Scientist: A tyrosine juts from a helix of our target, a Ruminococcus protein-tyrosine-phosphatase, toward an 85-residue minibinder.

Target: MRTEYHCHILPGIDDGAHNPEMSLEMLEMMRMQGIERVVATPHFYAHREKSVEDFLEKRKNAYNRIKENKFIKNIILGAEVAIEHGISEMKDIEKLVIMGTNLIMLELPYRSYEKWISEEIYNISAEYNLKVIIAHVHRYFEYYSSSEIERILSIKPVFQVNNEAFENRKEKRFIKNLINEEKEIVFGSDAHNLTSRKPNWDLLQKKVDVSIIETSDKMLERYANYMAVKV

Starting binder: MLDEFFQRDLAFYQKLKGELGAKMAGMSEAEAEAFLARFVAENPRKARHVAYVFANDGDGKLAREFARAVGLEPQRFVELLQQAR

Here is the predicted structure of the unmutated complex.
Amino acid sequence: MRTEYHCHILPGIDDGAHNPEMSLEMLEMMRMQGIERVVATPHFYAHREKSVEDFLEKRKNAYNRIKENKFIKNIILGAEVAIEHGISEMKDIEKLVIMGTNLIMLELPYRSYEKWISEEIYNISAEYNLKVIIAHVHRYFEYYSSSEIERILSIKPVFQVNNEAFENRKEKRFIKNLINEEKEIVFGSDAHNLTSRKPNWDLLQKKVDVSIIETSDKMLERYANYMAVKV
Amino acid sequence: MLDEFFQRDLAFYQKLKGELGAKMAGMSEAEAEAFLARFVAENPRKARHVAYVFANDGDGKLAREFARAVGLEPQRFVELLQQAR
């Protein structure tokens, strides 16, 4: 089932779709591009939210406005969780997983690296026994050194790659190295609107072997349960 | 896992094993199961964290040692821990 892992299609909850009509047009574009399943990932900013519970209620209400759409029925609710100082201690933060999985998508700060950033990421992974997806991993090179990125990647995350990354020479090289190293990769459009940040799966289909896309399509099922514990 | 964070996890593991081992000393197997189930319900973050440690232990040694310390069969011990919400 061809899966979109990163998009802002829920109406009125973030800087993506403004209303249900816009959401429906984005879903239509995704369907026309061969998408069969959508992980909706609205922004979660801890400093702007009253609580995780309040965010989850807003997310549910936004979803209800589009759940009966005729384009893509299989919409799974997640979040794009911004790493902020102290976020691993926030009540109920583990509820921001992609529903039905142990996967949590994290967005790194667009600023100079500090040790607390990797500590928050690590604490979310370890203290809640979650598999981390690093959102649009290819965007952080101008903020973080190679050694700082390697420190973050020590948790062996799933790498979320935006489809347009293959149009940038440096980002493309990085992603091809991830593929060659057999890292776990998922793809998404990071779609926000119908114009400058529209659904763009046609970019990906010409650049990547279908087997790599099919591996991405299976990631939700791979992490539907906690990792097995051997005894 | 031999990365810089795994040593923090081992320290957490040893501390929790010691605390629960002391609290559960002398319990029957039935009492130990009830106590652990309650612990997991009341402390889901700690239960998840130690399960993370077990999942990253390649041969299951850490889970078996913890189970012995609290008087439970290893399979049952892990099953109770994985009920954490």

How should I read the comparisons?

Colleague: Every structure and outcome here is predicted, with no experimental test. That tyrosine is Y122; residues numbered above 85 are the target's, and the rest are the binder's.

Scientist: What about R48S and A51L in helix 3, with loop substitution G58Y? R48 rests against Y128, A51 grazes N129 and V229, and G58 grazes K230.

Colleague: This mutant ranks far better and becomes the incumbent. All three positions keep their contacts, and binder F5 gains I155, which hardly explains the size of the gain.

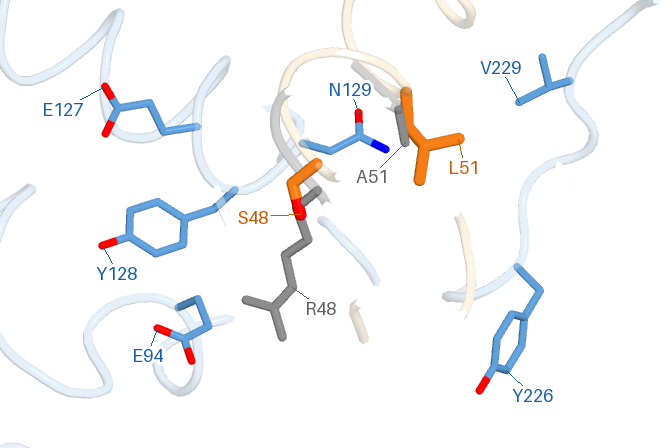
R48S and A51L near Y128, N129 and V229, with old side chains gray, new ones orange and target residues blue. In every panel, a dashed line is a polar contact in that particular model; the text follows the consensus of the predictions, so the two can differ.

Scientist: And H49R, Y52R and L80I? In helix 3, H49 hydrogen-bonds to Y122 and Y52 lies against S125, A126 and N129; helix 5's L80 has no steady partner.

Colleague: They rank far worse, with no reliable placement. Two arginines may fit poorly around A126.

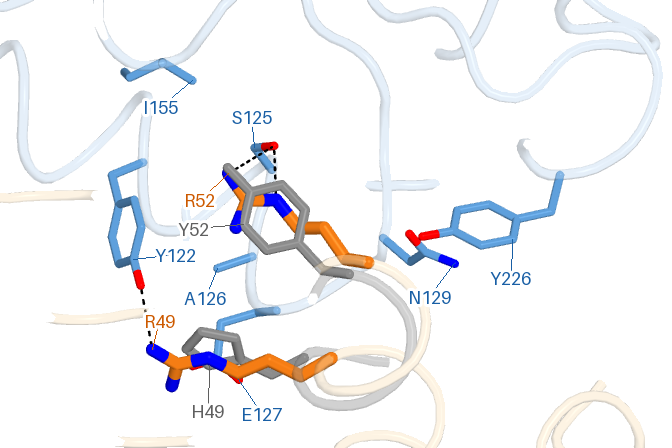
Y52R and H49R near Y122, S125 and A126.

Scientist: Take D3E, A55L and Y58A. Loop residues D3 and Y58 brush S154 and K230 respectively, while helix 3's A55 lacks steady contact.

Colleague: The mutant ranks worse. E3 leaves S154, L55 meets M227 and V229, and A58's backbone bonds to K230. Binder F5 loses I155, possibly offsetting those additions.

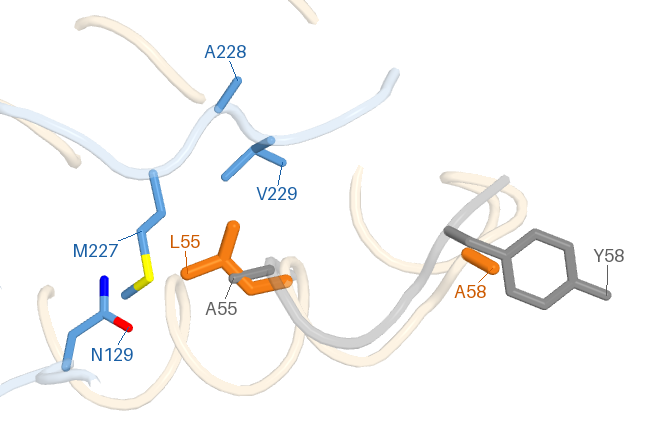
A55L and Y58A near M227 and V229.

Scientist: R45, in helix 3, forms salt bridges with E89 and E127 and hydrogen-bonds to Y128. What does R45V do?

Colleague: It ranks far worse. Valine merely touches E127, so this acidic patch probably needs arginine's reach and charge.

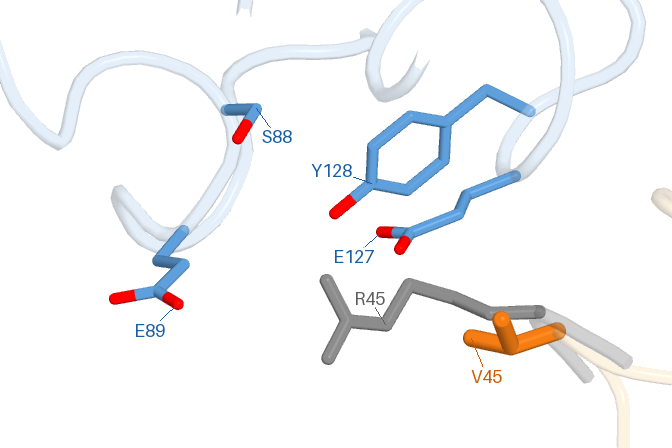
R45V near E89, E127 and Y128.

Scientist: How about A55N, where alanine has no steady partner?

Colleague: That ranks better and is carried forward. N55 hydrogen-bonds to N129 and contacts Y226; a short amide apparently suits this polar spot.

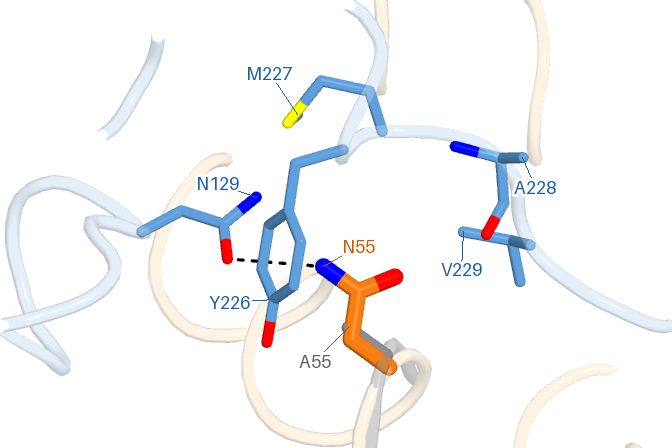
A55N near N129 and Y226.

Scientist: Suppose R45A and N55K replace those partners of E127 and N129, while G60Q alters a loop glycine skimming K230 and V231?

Colleague: The combination ranks far worse, and its position on the target is uncertain. Removing two polar anchors is a plausible cause.

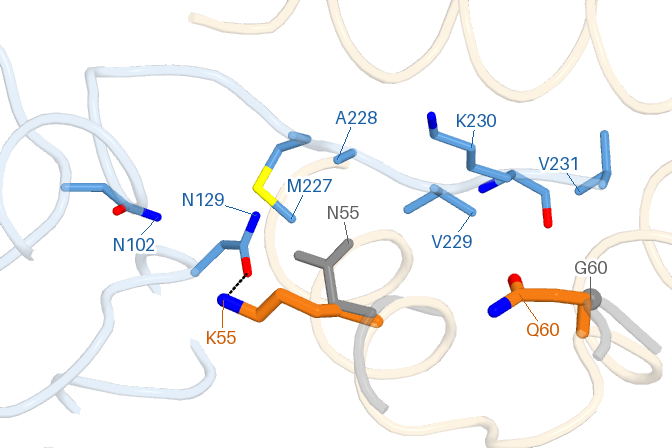
N55K and G60Q near N129, K230 and V231.

Scientist: What of D3N, Q14N and S48L? D3 grazes S154, helix 1's Q14 has no lasting contact, and S48 touches Y128.

Colleague: Together they rank worse. N3 and N14 change no contacts, whereas L48 extends to N129, making it the suspect.

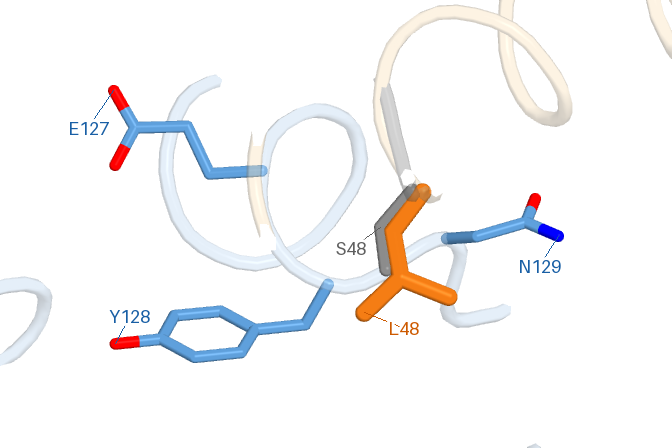
S48L near E127, Y128 and N129.

Scientist: And S48L alone, beside Y128?

Colleague: It also ranks worse. Leucine again reaches N129, and binder R45 loses both salt bridges, suggesting that bulk here disturbs its neighbor.

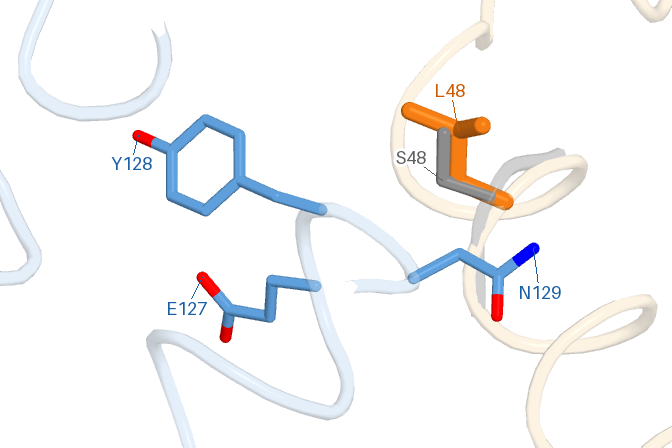
S48L beside target E127, Y128 and N129.

Scientist: Consider F5L, Y58S and R64I. Helix 1's F5 nestles against S118, Y122 and I155, Y58's backbone bonds to K230, and helix 4's R64 bonds to V231's backbone.

Colleague: This one ranks far worse. L5 trades S118 for S154, S58 lets go, and I64 only skims V231. Both ends of the interface probably suffer.

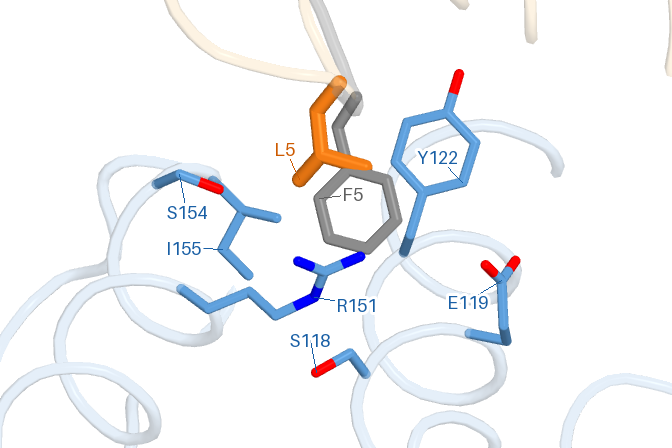
F5L near S118, Y122 and I155.

Scientist: How do D3Q, F54Y and G60W fare? Helix 3's F54 sits against V229; D3 lightly touches S154, and G60 brushes K230 and V231.

Colleague: They rank worse. Q3 and Y54 lack steady contacts, while W60 covers V229 and V231. It may displace other side chains, since binder V78 also loses V229.

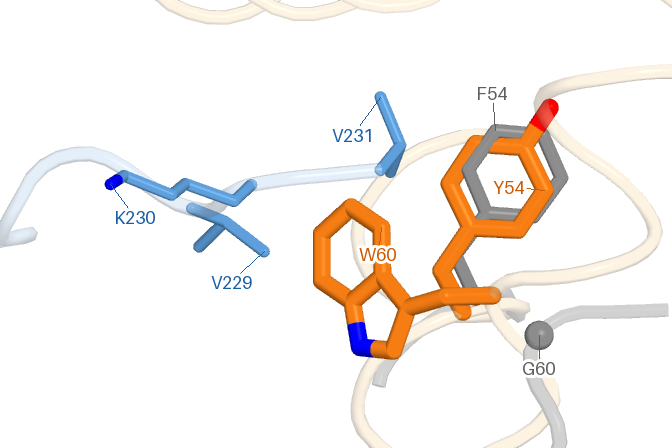
G60W and F54Y near V229, K230 and V231.

Scientist: What if F5L, by Y122, and G60W, by K230, accompany P74I, where helix 5 leans on V231?

Colleague: That ranks far worse, yielding no dependable complex. Altered hydrophobic fit could be responsible, but no substitution can be singled out.

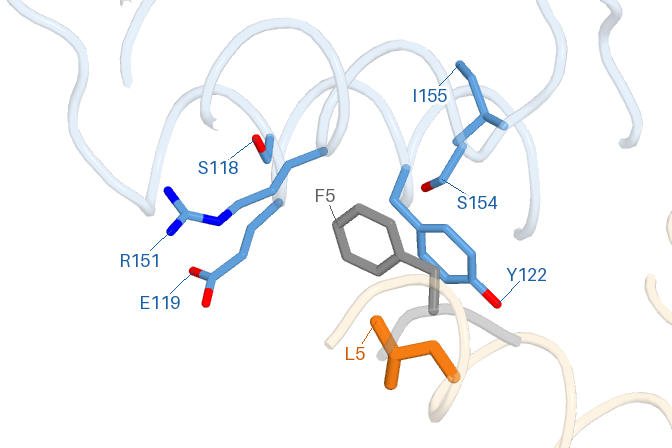
F5L near Y122, R151 and I155.

Scientist: F6, in helix 1, has no regular target partner. What happens with F6E?

Colleague: It ranks about the same, so the incumbent stays. E6 forms a salt bridge with K156, perhaps only repaying the cost of shedding water.

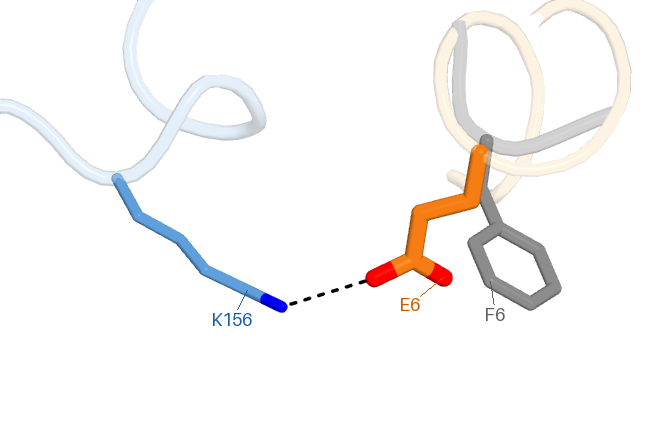
F6E near K156.

Scientist: And D3L, R8A and L51V? Helix 1's R8 pairs with E119 and lies against Y122, near the like-charged R151. D3 skims S154; L51 skims N129, M227 and V229.

Colleague: The mutant ranks far worse and cannot be placed confidently. Losing R8's salt bridge may matter, though that change is not isolated.

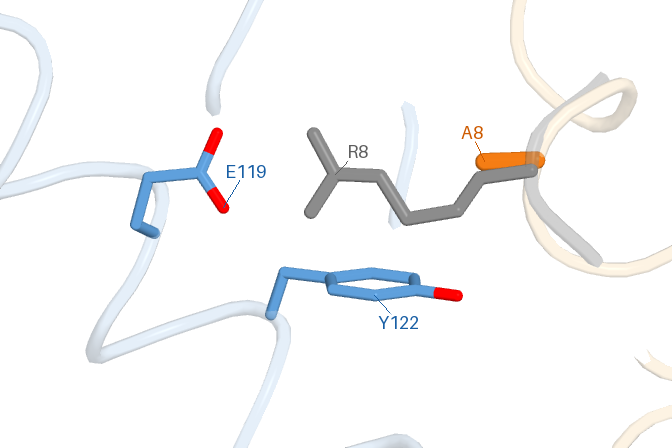
R8A near E119 and Y122, overlaid on the incumbent's pose.

Scientist: Y52 covers S125, A126 and N129. Does Y52F, removing just its hydroxyl, change anything?

Colleague: It ranks far worse, without a trustworthy pose. The hydroxyl probably serves the polar groups around S125.

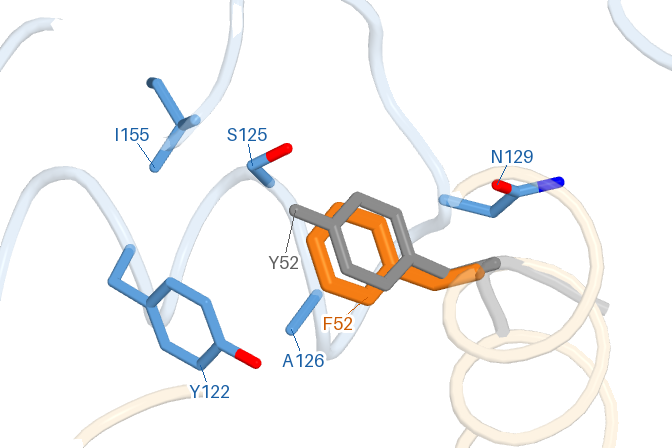
Y52F near S125, A126 and N129.

Scientist: Then Y52R, against those same three residues?

Colleague: That too ranks far worse. Arginine keeps all three contacts and hydrogen-bonds to S125, so contacts alone don't explain it. The site seems to want ring and hydroxyl together.

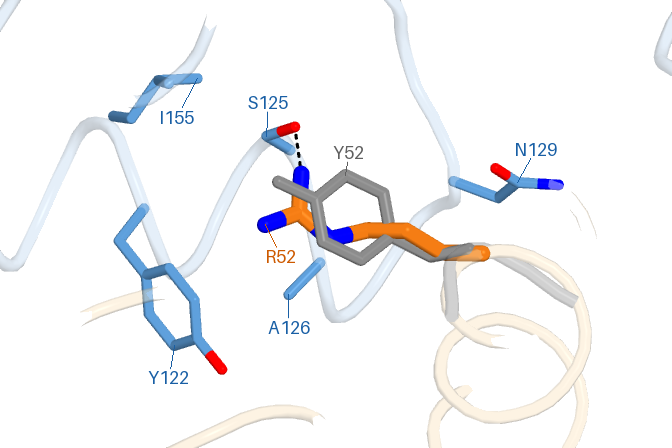
Y52R near S125, A126 and N129.

Scientist: What about D3N, F6E and Y58P? D3 grazes S154, F6 is unpartnered, and Y58's backbone bonds to K230.

Colleague: This mutant ranks far better and takes over as incumbent. N3 hydrogen-bonds to S154's backbone, E6 pairs with K156, and P58 keeps the K230 bond, possibly stiffening its loop. F6E alone changes little, so the gain presumably involves one or both of the others.

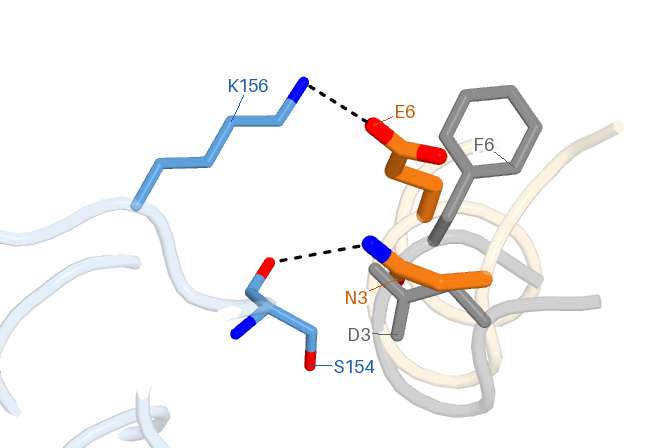
D3N and F6E near S154 and K156.

Scientist: Now D9N, S48R and N55A? Helix 1's D9 hydrogen-bonds to Y122, S48 touches Y128, and N55 bonds to N129.

Colleague: They rank far worse. N9 retains Y122, R48 adds a bond to E127's backbone, and A55 exchanges N129 for M227. Undoing the helpful A55N likely contributes, as may bulk at 48.

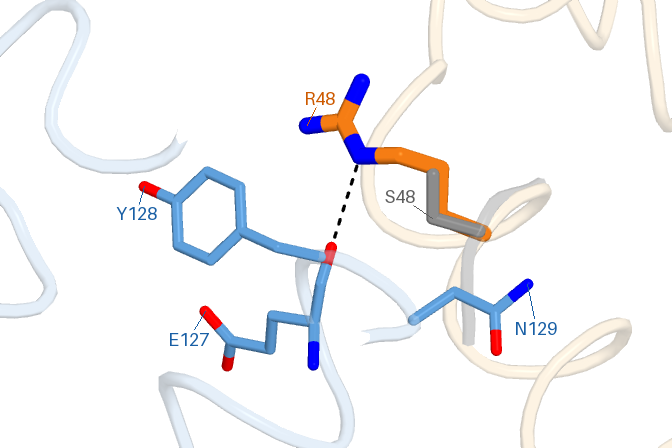
S48R near E127, Y128 and N129.

Scientist: And D59N, V78L and Q82R? Loop residue D59 brushes K230; in helix 5, V78 meets V229 and Q82 bonds to M227's backbone.

Colleague: The ranking is essentially unchanged, and the incumbent stands. N59 still brushes K230, L78 adds V231, and R82 touches M227 without the bond. Gains and losses may cancel.

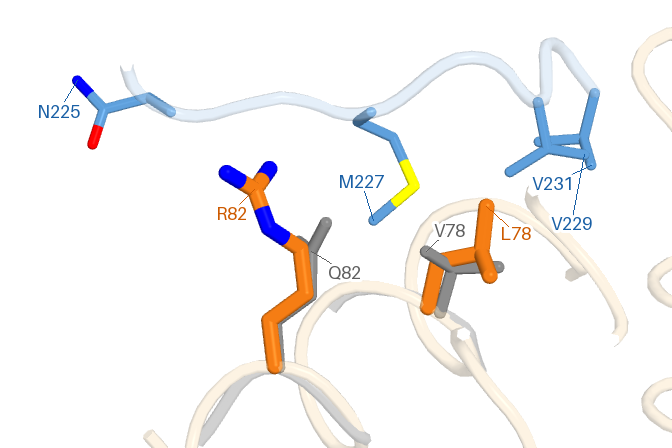
V78L and Q82R near M227, V229 and V231.

Scientist: Which design comes out best overall?

Colleague: The one carrying D3N, F6E, R48S, A51L, A55N and G58P. It ranks far better than the start, with a confidently predicted interface.

Its sequence: MLNEFEQRDLAFYQKLKGELGAKMAGMSEAEAEAFLARFVAENPRKASHVLYVFNNDPDGKLAREFARAVGLEPQRFVELLQQAR

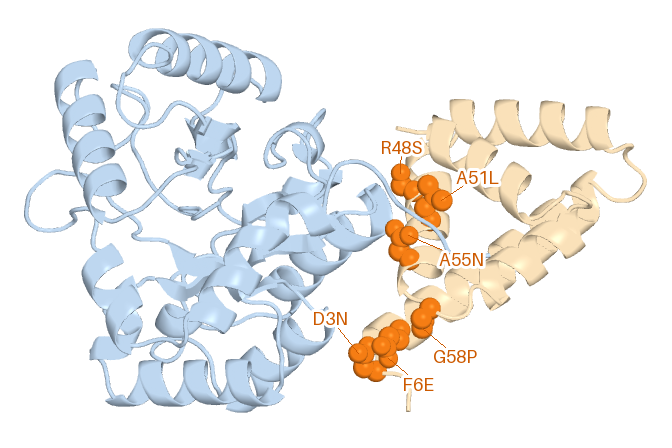
The final complex, with the target pale blue, the binder pale orange and side chains differing from the start as orange spheres.

Scientist: So what does this target want from a binder?

Colleague: The predictions most clearly favor arginine at 45 for the acidic patch around E127, tyrosine at 52 against S125 and A126, asparagine at 55 for N129, and a small serine at 48 beside Y128. Evidence from grouped substitutions is less direct, but supports F5, R8, D9 and H49 around Y122, the combination of N3, E6 and P58, and keeping F54, R64 and P74 against the target's V229 and V231. The predictions argue against shortening R45, swapping Y52 for phenylalanine or arginine, enlarging S48 and, less certainly, replacing G60 with anything bulky.